A binder for this site on the citrate lyase acyl carrier protein of Desulfitobacterium faced a mixed surface, where aromatic and aliphatic side chains lay among polar amides. Covering the oily groups could shield them from water, but any polar group buried along with them would need a new hydrogen-bonding partner. Every structure and every effect on binding described here came from computation, and none was measured.

The target sequence was: MKIKQTAEAGALVSNDVLVTVTPNEEGGVQVQLETKNVISKQFGNQLQQVVKDKVAEMGVEDVVVKVQDKGALNYTIRARVQTALERALV

The starting binder, a 92-residue miniprotein with three helices, was: SKAKKELAKAQKELAKAFNKLIAFRLKLAKAEEPPSKKQRKELKGLMQKLMEKTIKVKIAKAKVNGGTVSKDKINKIKAEYKENIDNVDKPQ

Predicted structure:
């Protein structure tokens, strides 16, 4: 499946994450992580893989996922990615 | 040297603490639900240990270079980790 529009979910507040998905004209799945949180920086590779795994679980292709993290737990990041992708598929 | 051996030991301990926390975070992510109170307590404990080993490595590195780590730098690290630990219990 390929998204048709840009969409977002979440918020730039403590303990949350803002996820923005856009069509990737270059093809493939690209994750762009932006965080100042000490834990998220230490685990940046795992966080990116968590996002990529969620995109793959939903069968979405050719997407850029921008992740602006404010210290969200991984389950929250997955939920925001799912919601953003659902919105972008409509 | 003795300082370099202490650094190597501290780095190994940090790697163990990091690997435990990365595995636990992945386990929680696969559940797709909020962590239980028991899981939140374990998460905080692993974050506390990661902080302790991070500070230990920084002190050992400074010692290898003939120096020390300032109290302000240690306190900044502690404050950053404390913020994350305190947030584990907050709703999302």
């Amino acid at each position: 499946m390929k998204i048709k529009q840009t969409a977002e979910a979440g918020a730039l507040v403590s303990n949350d994450v803002l996820v923005t998905v856009t069509p990737n004209e270059e093809g493939g799945v690209q994750v762009q992580l932006e965080t100042k949180n000490v834990i998220s920086k230490q685990f940046g590779n795992q966080l990116q893989q968590v996002v990529k795994d969620k995109v793959a679980e939903m069968g979405v292709e050719d997407v850029v996922v921008k992740v602006q993290d404010k210290g969200a737990l991984n389950y929250t990041i997955r939920a925001r990615v799912q919601t953003a992708l659902e919105r972008a598929l409509v | 040297s003795k300082a370099k051996k202490e650094l190597a030991k501290a780095q190994k301990e940090l790697a163990k603490a990091f690997n435990k926390l990365i595995a636990f975070r992945l386990k929680l992510a696969k559940a797709e639900e909020p962590p239980s109170k028991k899981q939140r307590k374990e998460l905080k404990g692993l974050m506390q240990k990661l902080m302790e080993k991070t500070i230990k490595v920084k002190i050992a590195k400074a010692k290898v270079n003939g120096g020390t780590v300032s109290k302000d730098k240690i306190n900044k690290i502690k404050a950053e980790y404390k913020e994350n630990i305190d947030n584990v219990d907050k709703p999302q």

Each candidate was made from the best design so far, the incumbent, and compared with it.

The first candidate had serine in place of the binder's Thr68, a loop residue with no steady target contact. It was annotated as affinity-preserving in the prediction, and the starting design remained the incumbent. Serine also stayed clear of the target, so the lost methyl group probably had no role there.

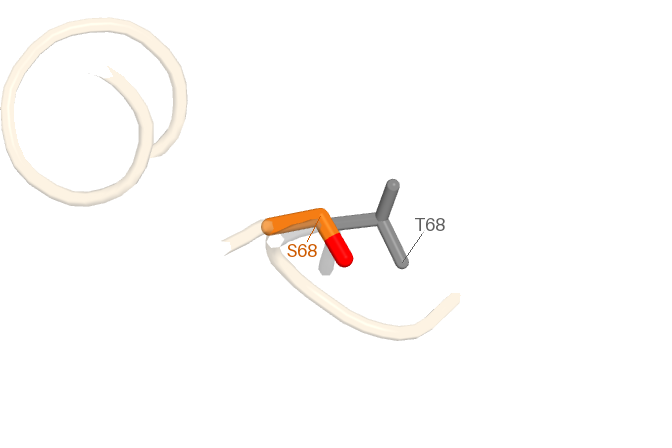
Serine in place of Thr68, with the old side chain gray and the new one orange; target residues, blue in close-ups, are too distant to appear. Dashes in these pictures mark polar contacts in a single prediction; some don't hold up in repeat predictions, and the text doesn't count them.

Next came isoleucine in place of the binder's Pro34 and tyrosine in place of Leu50. The loop proline had rested on target Tyr75, and the leucine, in the second helix, on target Phe43. The computed call was that binding went down, and the pair was dropped. The complex could not be modelled with confidence, leaving no contacts to explain the loss or assign it to either substitution.

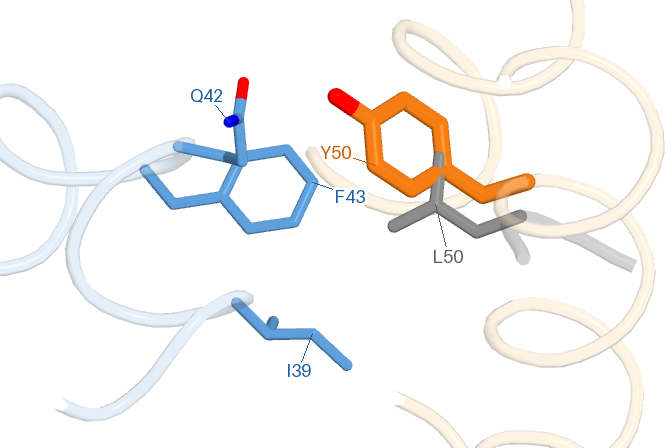
Tyrosine in place of Leu50, beside target Ile39, Gln42 and Phe43.

Another candidate put tyrosine in place of Ile22, in the binder's first helix. The isoleucine had packed against target Phe43 and Gln46, with a backbone hydrogen bond to the latter. For predicted binding, the substitution was strongly beneficial, and this became the incumbent. Tyrosine kept the same partners, while the binder's Leu26, Met47 and Leu50 gained contacts with target Gln46, Ile39 and Gln42, respectively. The broad ring may have fitted this patch better and helped seat both helices.

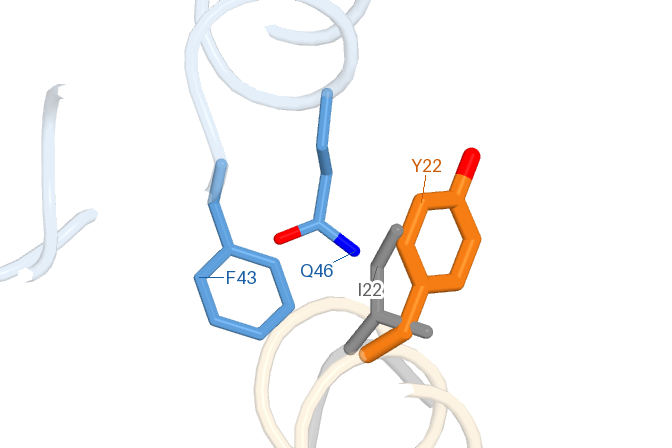
Tyrosine in place of Ile22, beside target Phe43 and Gln46.

Glutamine was then tried in place of the binder's Arg25, which lay against target Phe43 and hydrogen-bonded to Gln46 and Asn74. The model suggested that this candidate might well bind far less avidly, so arginine stayed. Glutamine retained only the bond to Gln46. It probably lacked the reach and the multiple hydrogen-bond donors that let arginine bridge separate target helices.

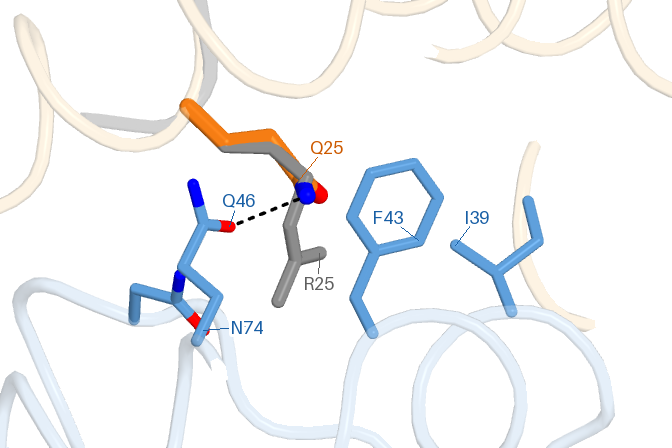
Glutamine in place of Arg25, with target Ile39, Phe43, Gln46 and Asn74.

Proline in place of the binder's Phe18 altered another first-helix contact with target Phe43. The prediction marked this variant as sharply affinity-lowering, and it was discarded. Proline still touched Phe43, but contacts with target Gln46, Gln42 and Ile39 disappeared elsewhere. With no amide hydrogen to donate, proline may have distorted the helix, besides offering less surface than a phenyl ring.

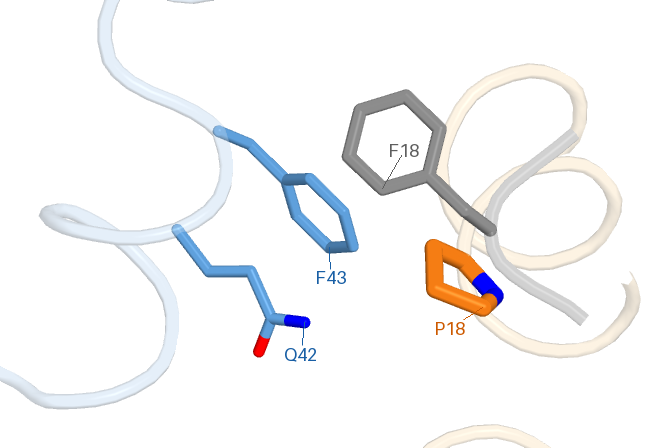
Proline in place of Phe18, near target Gln42 and Phe43.

The next candidate combined glutamine in place of Leu26 with glutamate in place of Leu28, both in the binder's first helix. Leu26 had leaned on target Gln46, while Leu28 had no lasting contact. Here the predicted call was that binding went up, and both were carried into a new incumbent. Gln26 hydrogen-bonded to Gln46, and Glu28 settled against target Leu73, Asn74 and Tyr75, bonding to the backbone of the last two. The binder's Glu32 meanwhile left target Lys54, Glu57 and Arg78. Polar partners plausibly suited these polar groups, although the credit could not be divided between the substitutions.

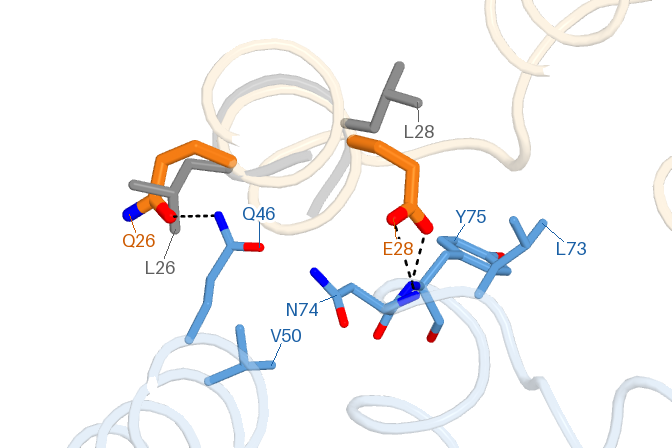
Glutamine in place of Leu26 and glutamate in place of Leu28, with target Gln46, Val50, Leu73, Asn74 and Tyr75.

Glutamate in place of the binder's Lys4 reversed a charge early in the first helix, where lysine had made no regular target contact. For modelled binding this was neutral, and the incumbent stood. Glutamate found no partner either, suggesting that charge mattered little so far from the interface.

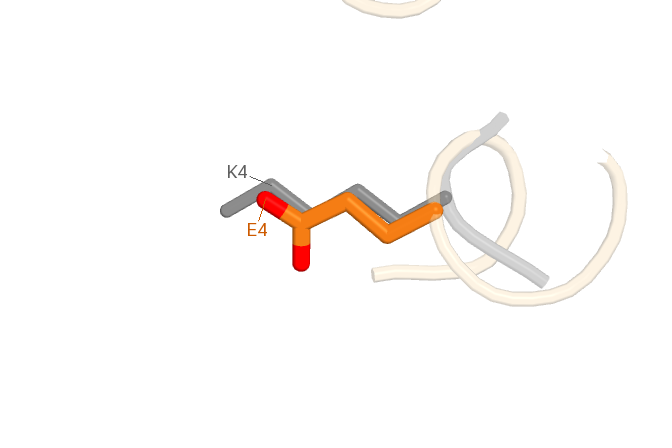
Glutamate in place of Lys4, with no target residue near enough to draw.

Glycine was put in place of the binder's Glu32, a loop residue that by now only grazed target Tyr75. In the model, the binder might well hold the target more avidly, and this candidate became the incumbent. Glycine also just brushed Tyr75, but the binder's Pro35 gained packing on that ring, while Ala29 lost a backbone hydrogen bond to target Arg78. Glycine's freedom to turn may have let the loop settle more comfortably.

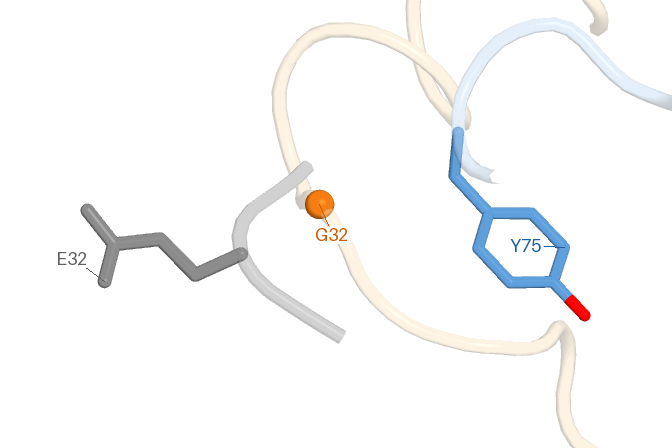
Glycine in place of Glu32, beside target Tyr75.

Tyrosine in place of the binder's Phe18 was then paired with serine in place of Tyr22. Both old rings had packed on target Phe43, and Tyr22 also engaged Gln46. The variant was computed to be affinity-lowering and was set aside. Tyr18 added a hydrogen bond to the backbone of target Gln42. Ser22 bonded to Gln46 but left Phe43, and the binder's Gln26 lost its bond to Gln46. Lost aromatic packing was a plausible cause, though neither substitution was tested alone.

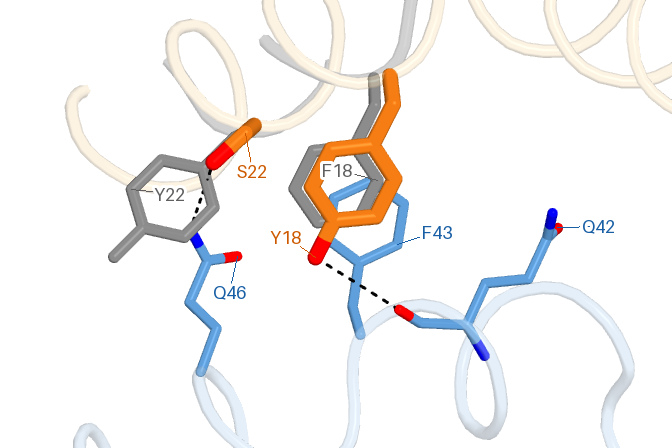
Tyrosine in place of Phe18 and serine in place of Tyr22, with target Gln42, Phe43 and Gln46.

Phenylalanine in place of the binder's Leu50 enlarged a side chain that now rested on target Gln42. The model's call was weaker binding, and leucine was retained. The ring reached both Gln42 and Phe43, but the binder's Thr54 lost its hydrogen bond to Gln42. Aromatic bulk may have crowded this spot, which would also fit the earlier candidate carrying tyrosine here.

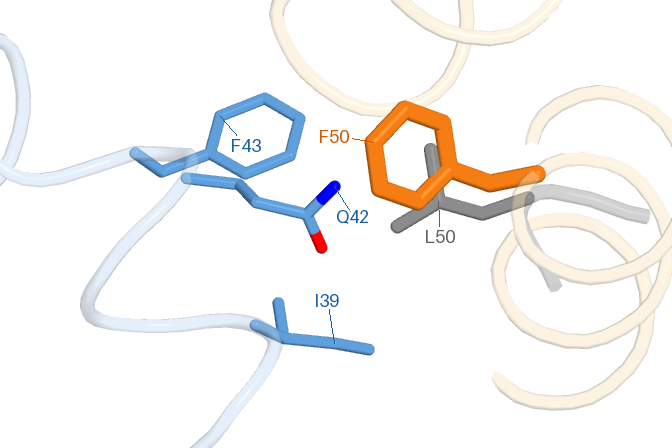
Phenylalanine in place of Leu50, with target Ile39, Gln42 and Phe43.

Another pairing placed leucine in place of the binder's Phe18 and aspartate in place of Asn84, in the third helix. Phe18 had contacted target Phe43, while Asn84 hydrogen-bonded to target Asn37 and touched Ile39. For predicted binding, the pair was highly detrimental and went no further. Leu18 met Gln42 and Phe43, and Asp84 kept the Asn37 bond but traded Ile39 for Val38. The binder's Leu50 and Thr54 both let go of Gln42. Either the missing ring or a new charge beside oily side chains could have been responsible.

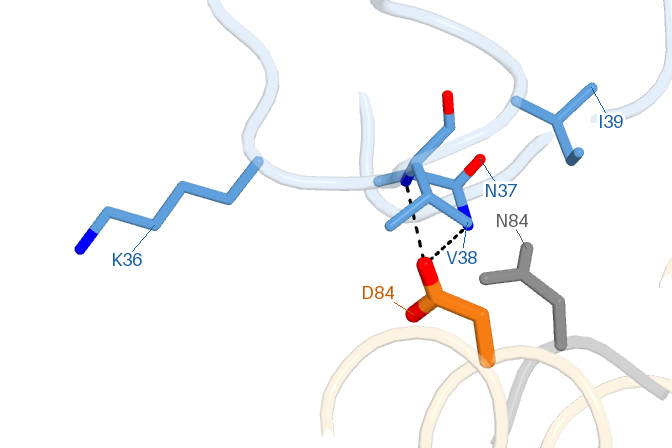
Aspartate in place of Asn84, with target Lys36, Asn37, Val38 and Ile39.

Phenylalanine in place of the binder's Glu28 came with leucine in place of Ala29. Glu28 had packed on target Leu73 and Asn74 and bonded to the backbone of Asn74 and Tyr75, while Ala29 sat against Asn74. This candidate was expected to bind less avidly and was not kept. Phe28 made no steady contact, and Leu29 scarcely reached Asn74. Added hydrophobic bulk apparently could not replace the hydrogen bonds, though the separate effects were unresolved.

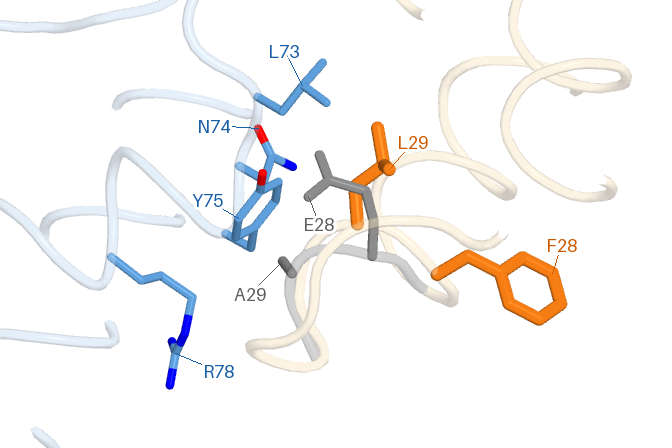
Phenylalanine in place of Glu28 and leucine in place of Ala29, with target Leu73, Asn74, Tyr75 and Arg78.

Tryptophan was tried in place of the binder's Pro35, the loop residue lying against target Leu73 and Tyr75. The annotation from the model was strongly affinity-lowering, so proline stayed. Tryptophan touched only Tyr75, and the binder's Glu28 also lost Leu73. The compact proline ring had probably both fitted this surface and shaped the loop.

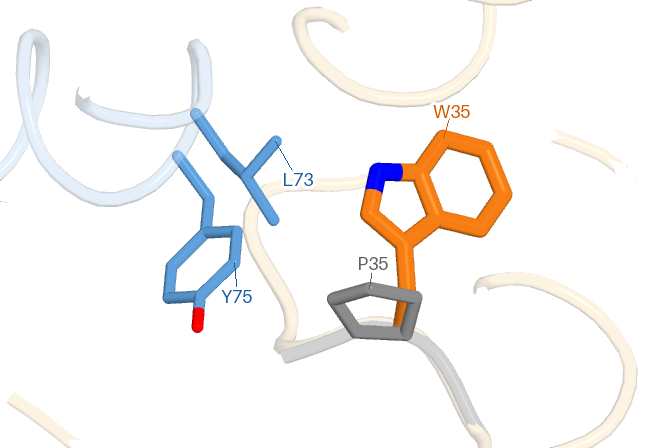
Tryptophan in place of Pro35, beside target Leu73 and Tyr75.

Lysine in place of the binder's Pro35 offered a flexible, charged chain at the same contact with target Leu73 and Tyr75. The computed call was that binding fell steeply, leaving the incumbent unchanged. Lysine held neither partner. That two such different replacements fared alike pointed to a need for proline's own shape and rigidity.

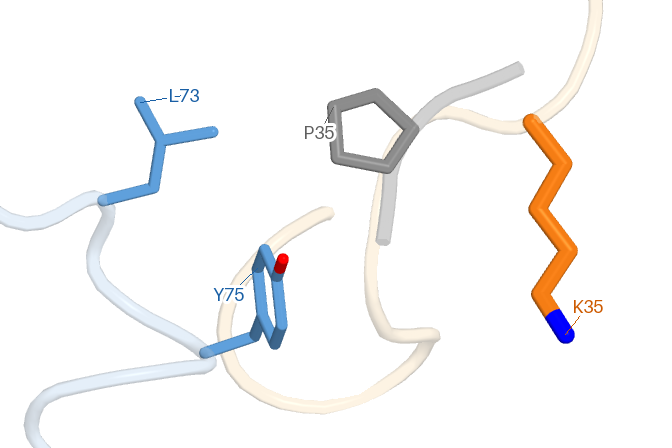
Lysine in place of Pro35, beside target Leu73 and Tyr75.

Isoleucine in place of the binder's Asn84 removed the amide that bonded to target Asn37 and touched Ile39. For expected binding, the substitution was neutral, and it was not adopted. Isoleucine packed against both residues, and the binder's Leu50 gained contact with Ile39. Nonpolar packing seemingly made up for the hydrogen bond.

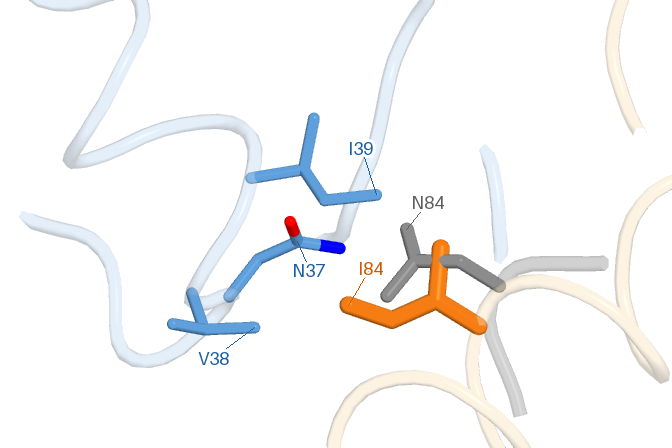
Isoleucine in place of Asn84, with target Asn37, Val38 and Ile39.

Arginine in place of the binder's Glu28 reversed the charge facing target Leu73, Asn74 and Tyr75. By the prediction, this binder might well bind less avidly, and glutamate remained. Arginine only skimmed Tyr75, and the backbone bonds were gone. Backbone amide hydrogens need an acceptor, which a carboxylate supplies and arginine's side chain does not, probably explaining the loss.

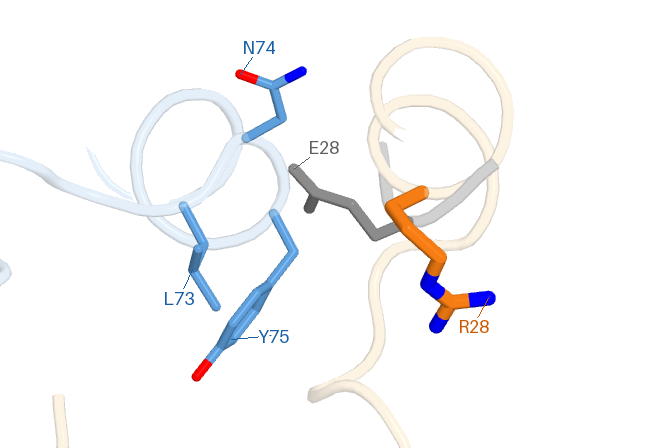
Arginine in place of Glu28, with target Leu73, Asn74 and Tyr75.

In the binder's tail, glutamine was put in place of Pro91, which had lightly touched target Asn15. The variant was predicted to be affinity-lowering and was dropped. Glutamine packed on target Asn15 and Leu73 and hydrogen-bonded to Asn15 and the Gly71 backbone. However, the binder's Pro35 lost Tyr75, and Gln92 lost Asn15. Those losses or a floppier tail may have outweighed the gains, but the contacts did not settle it.

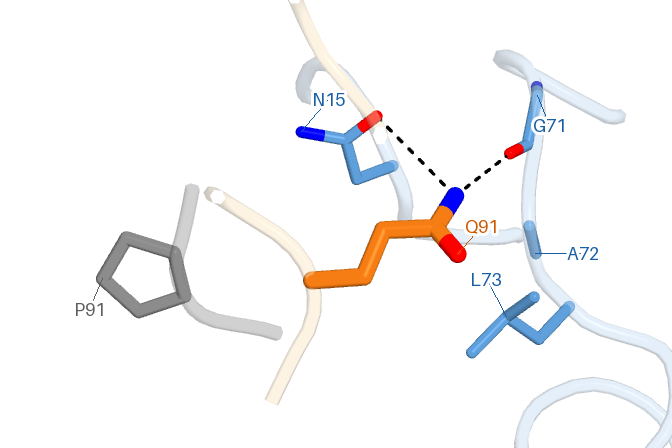
Glutamine in place of Pro91, with target Asn15, Gly71, Ala72 and Leu73.

Lysine in place of the binder's Glu28 again changed the residue bonded to the backbone of target Asn74 and Tyr75. The modelled call was that binding declined, and the incumbent held. Like arginine, lysine made only a glancing contact with Tyr75, supporting the inference that this position needed an acceptor or a negative charge.

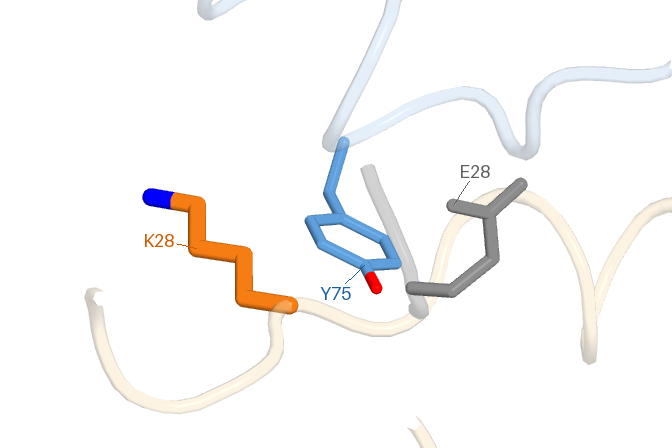
Lysine in place of Glu28, beside target Tyr75, with the old binder laid onto the new pose.

Tyrosine in place of the binder's Arg25 was combined with alanine in place of Pro91. Arg25 had packed on target Phe43 and bonded to Gln46 and Asn74, while Pro91 grazed Asn15. For computed binding, the pair was severely detrimental and was rejected. Ala91 touched target Leu73. Tyr25 packed against all of arginine's partners without hydrogen-bonding to them, and the binder's Tyr22 and Gln26 lost their bonds to Gln46. As with glutamine at position 25, the link to Asn74 was broken, a plausible cause, although the tail substitution may have contributed.

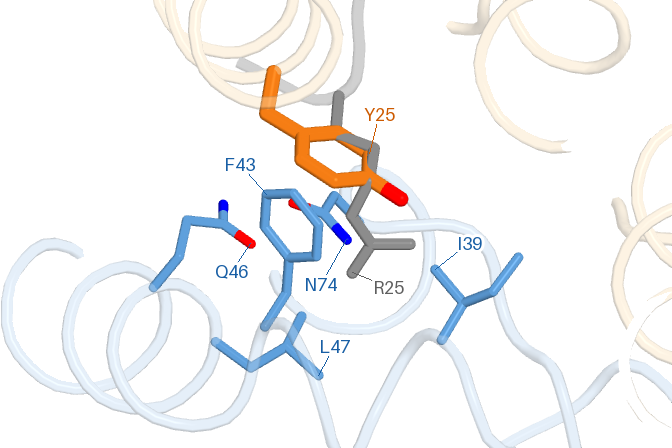
Tyrosine in place of Arg25, with target Ile39, Phe43, Gln46, Leu47 and Asn74.

The best design overall therefore carried Tyr22, Gln26, Glu28 and Gly32. It was predicted to bind far better than the starting binder, with a confidently modelled interface.

Its sequence was: SKAKKELAKAQKELAKAFNKLYAFRQKEAKAGEPPSKKQRKELKGLMQKLMEKTIKVKIAKAKVNGGTVSKDKINKIKAEYKENIDNVDKPQ

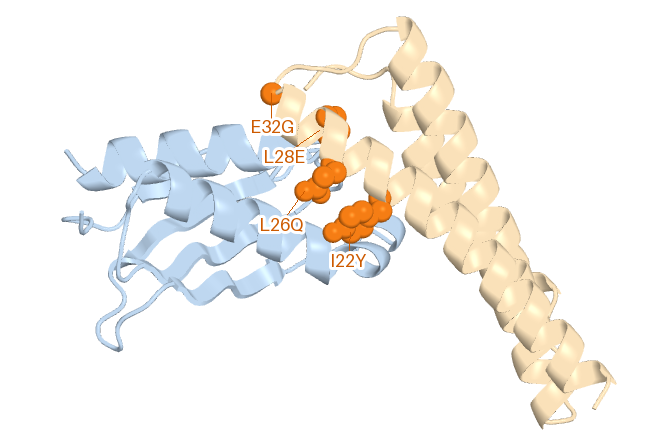
The whole final complex, with the target pale blue, the binder pale orange and the side chains that differ from the start as orange spheres.

The predictions favored a first helix that covered target Phe43 with the binder's Phe18, Leu21 and Tyr22, with the clearest support for an aromatic ring at position 22. Beside this patch they favored hydrogen bonds: Arg25 bridging target Gln46 and Asn74, Glu28 meeting the backbone of Asn74 and Tyr75, and Gln26 facing Gln46, though glutamine's own contribution was never isolated. In the following loop, they preferred glycine at position 32 and proline at 35, against target Leu73 and Tyr75. Leucine suited binder position 50, while position 84 accepted asparagine or isoleucine. The binder's Glu80 and Tyr81 covered the target's Val38 and Ile39 patch but went untested.

The predictions argued against proline at binder position 18, replacing Arg25 or Pro35, positive charge at 28, aromatic bulk at 50 and glutamine at 91. They favored side chains that matched the local chemistry and preserved their neighbors' contacts, since extra contacts at one position did not reliably improve the whole interface.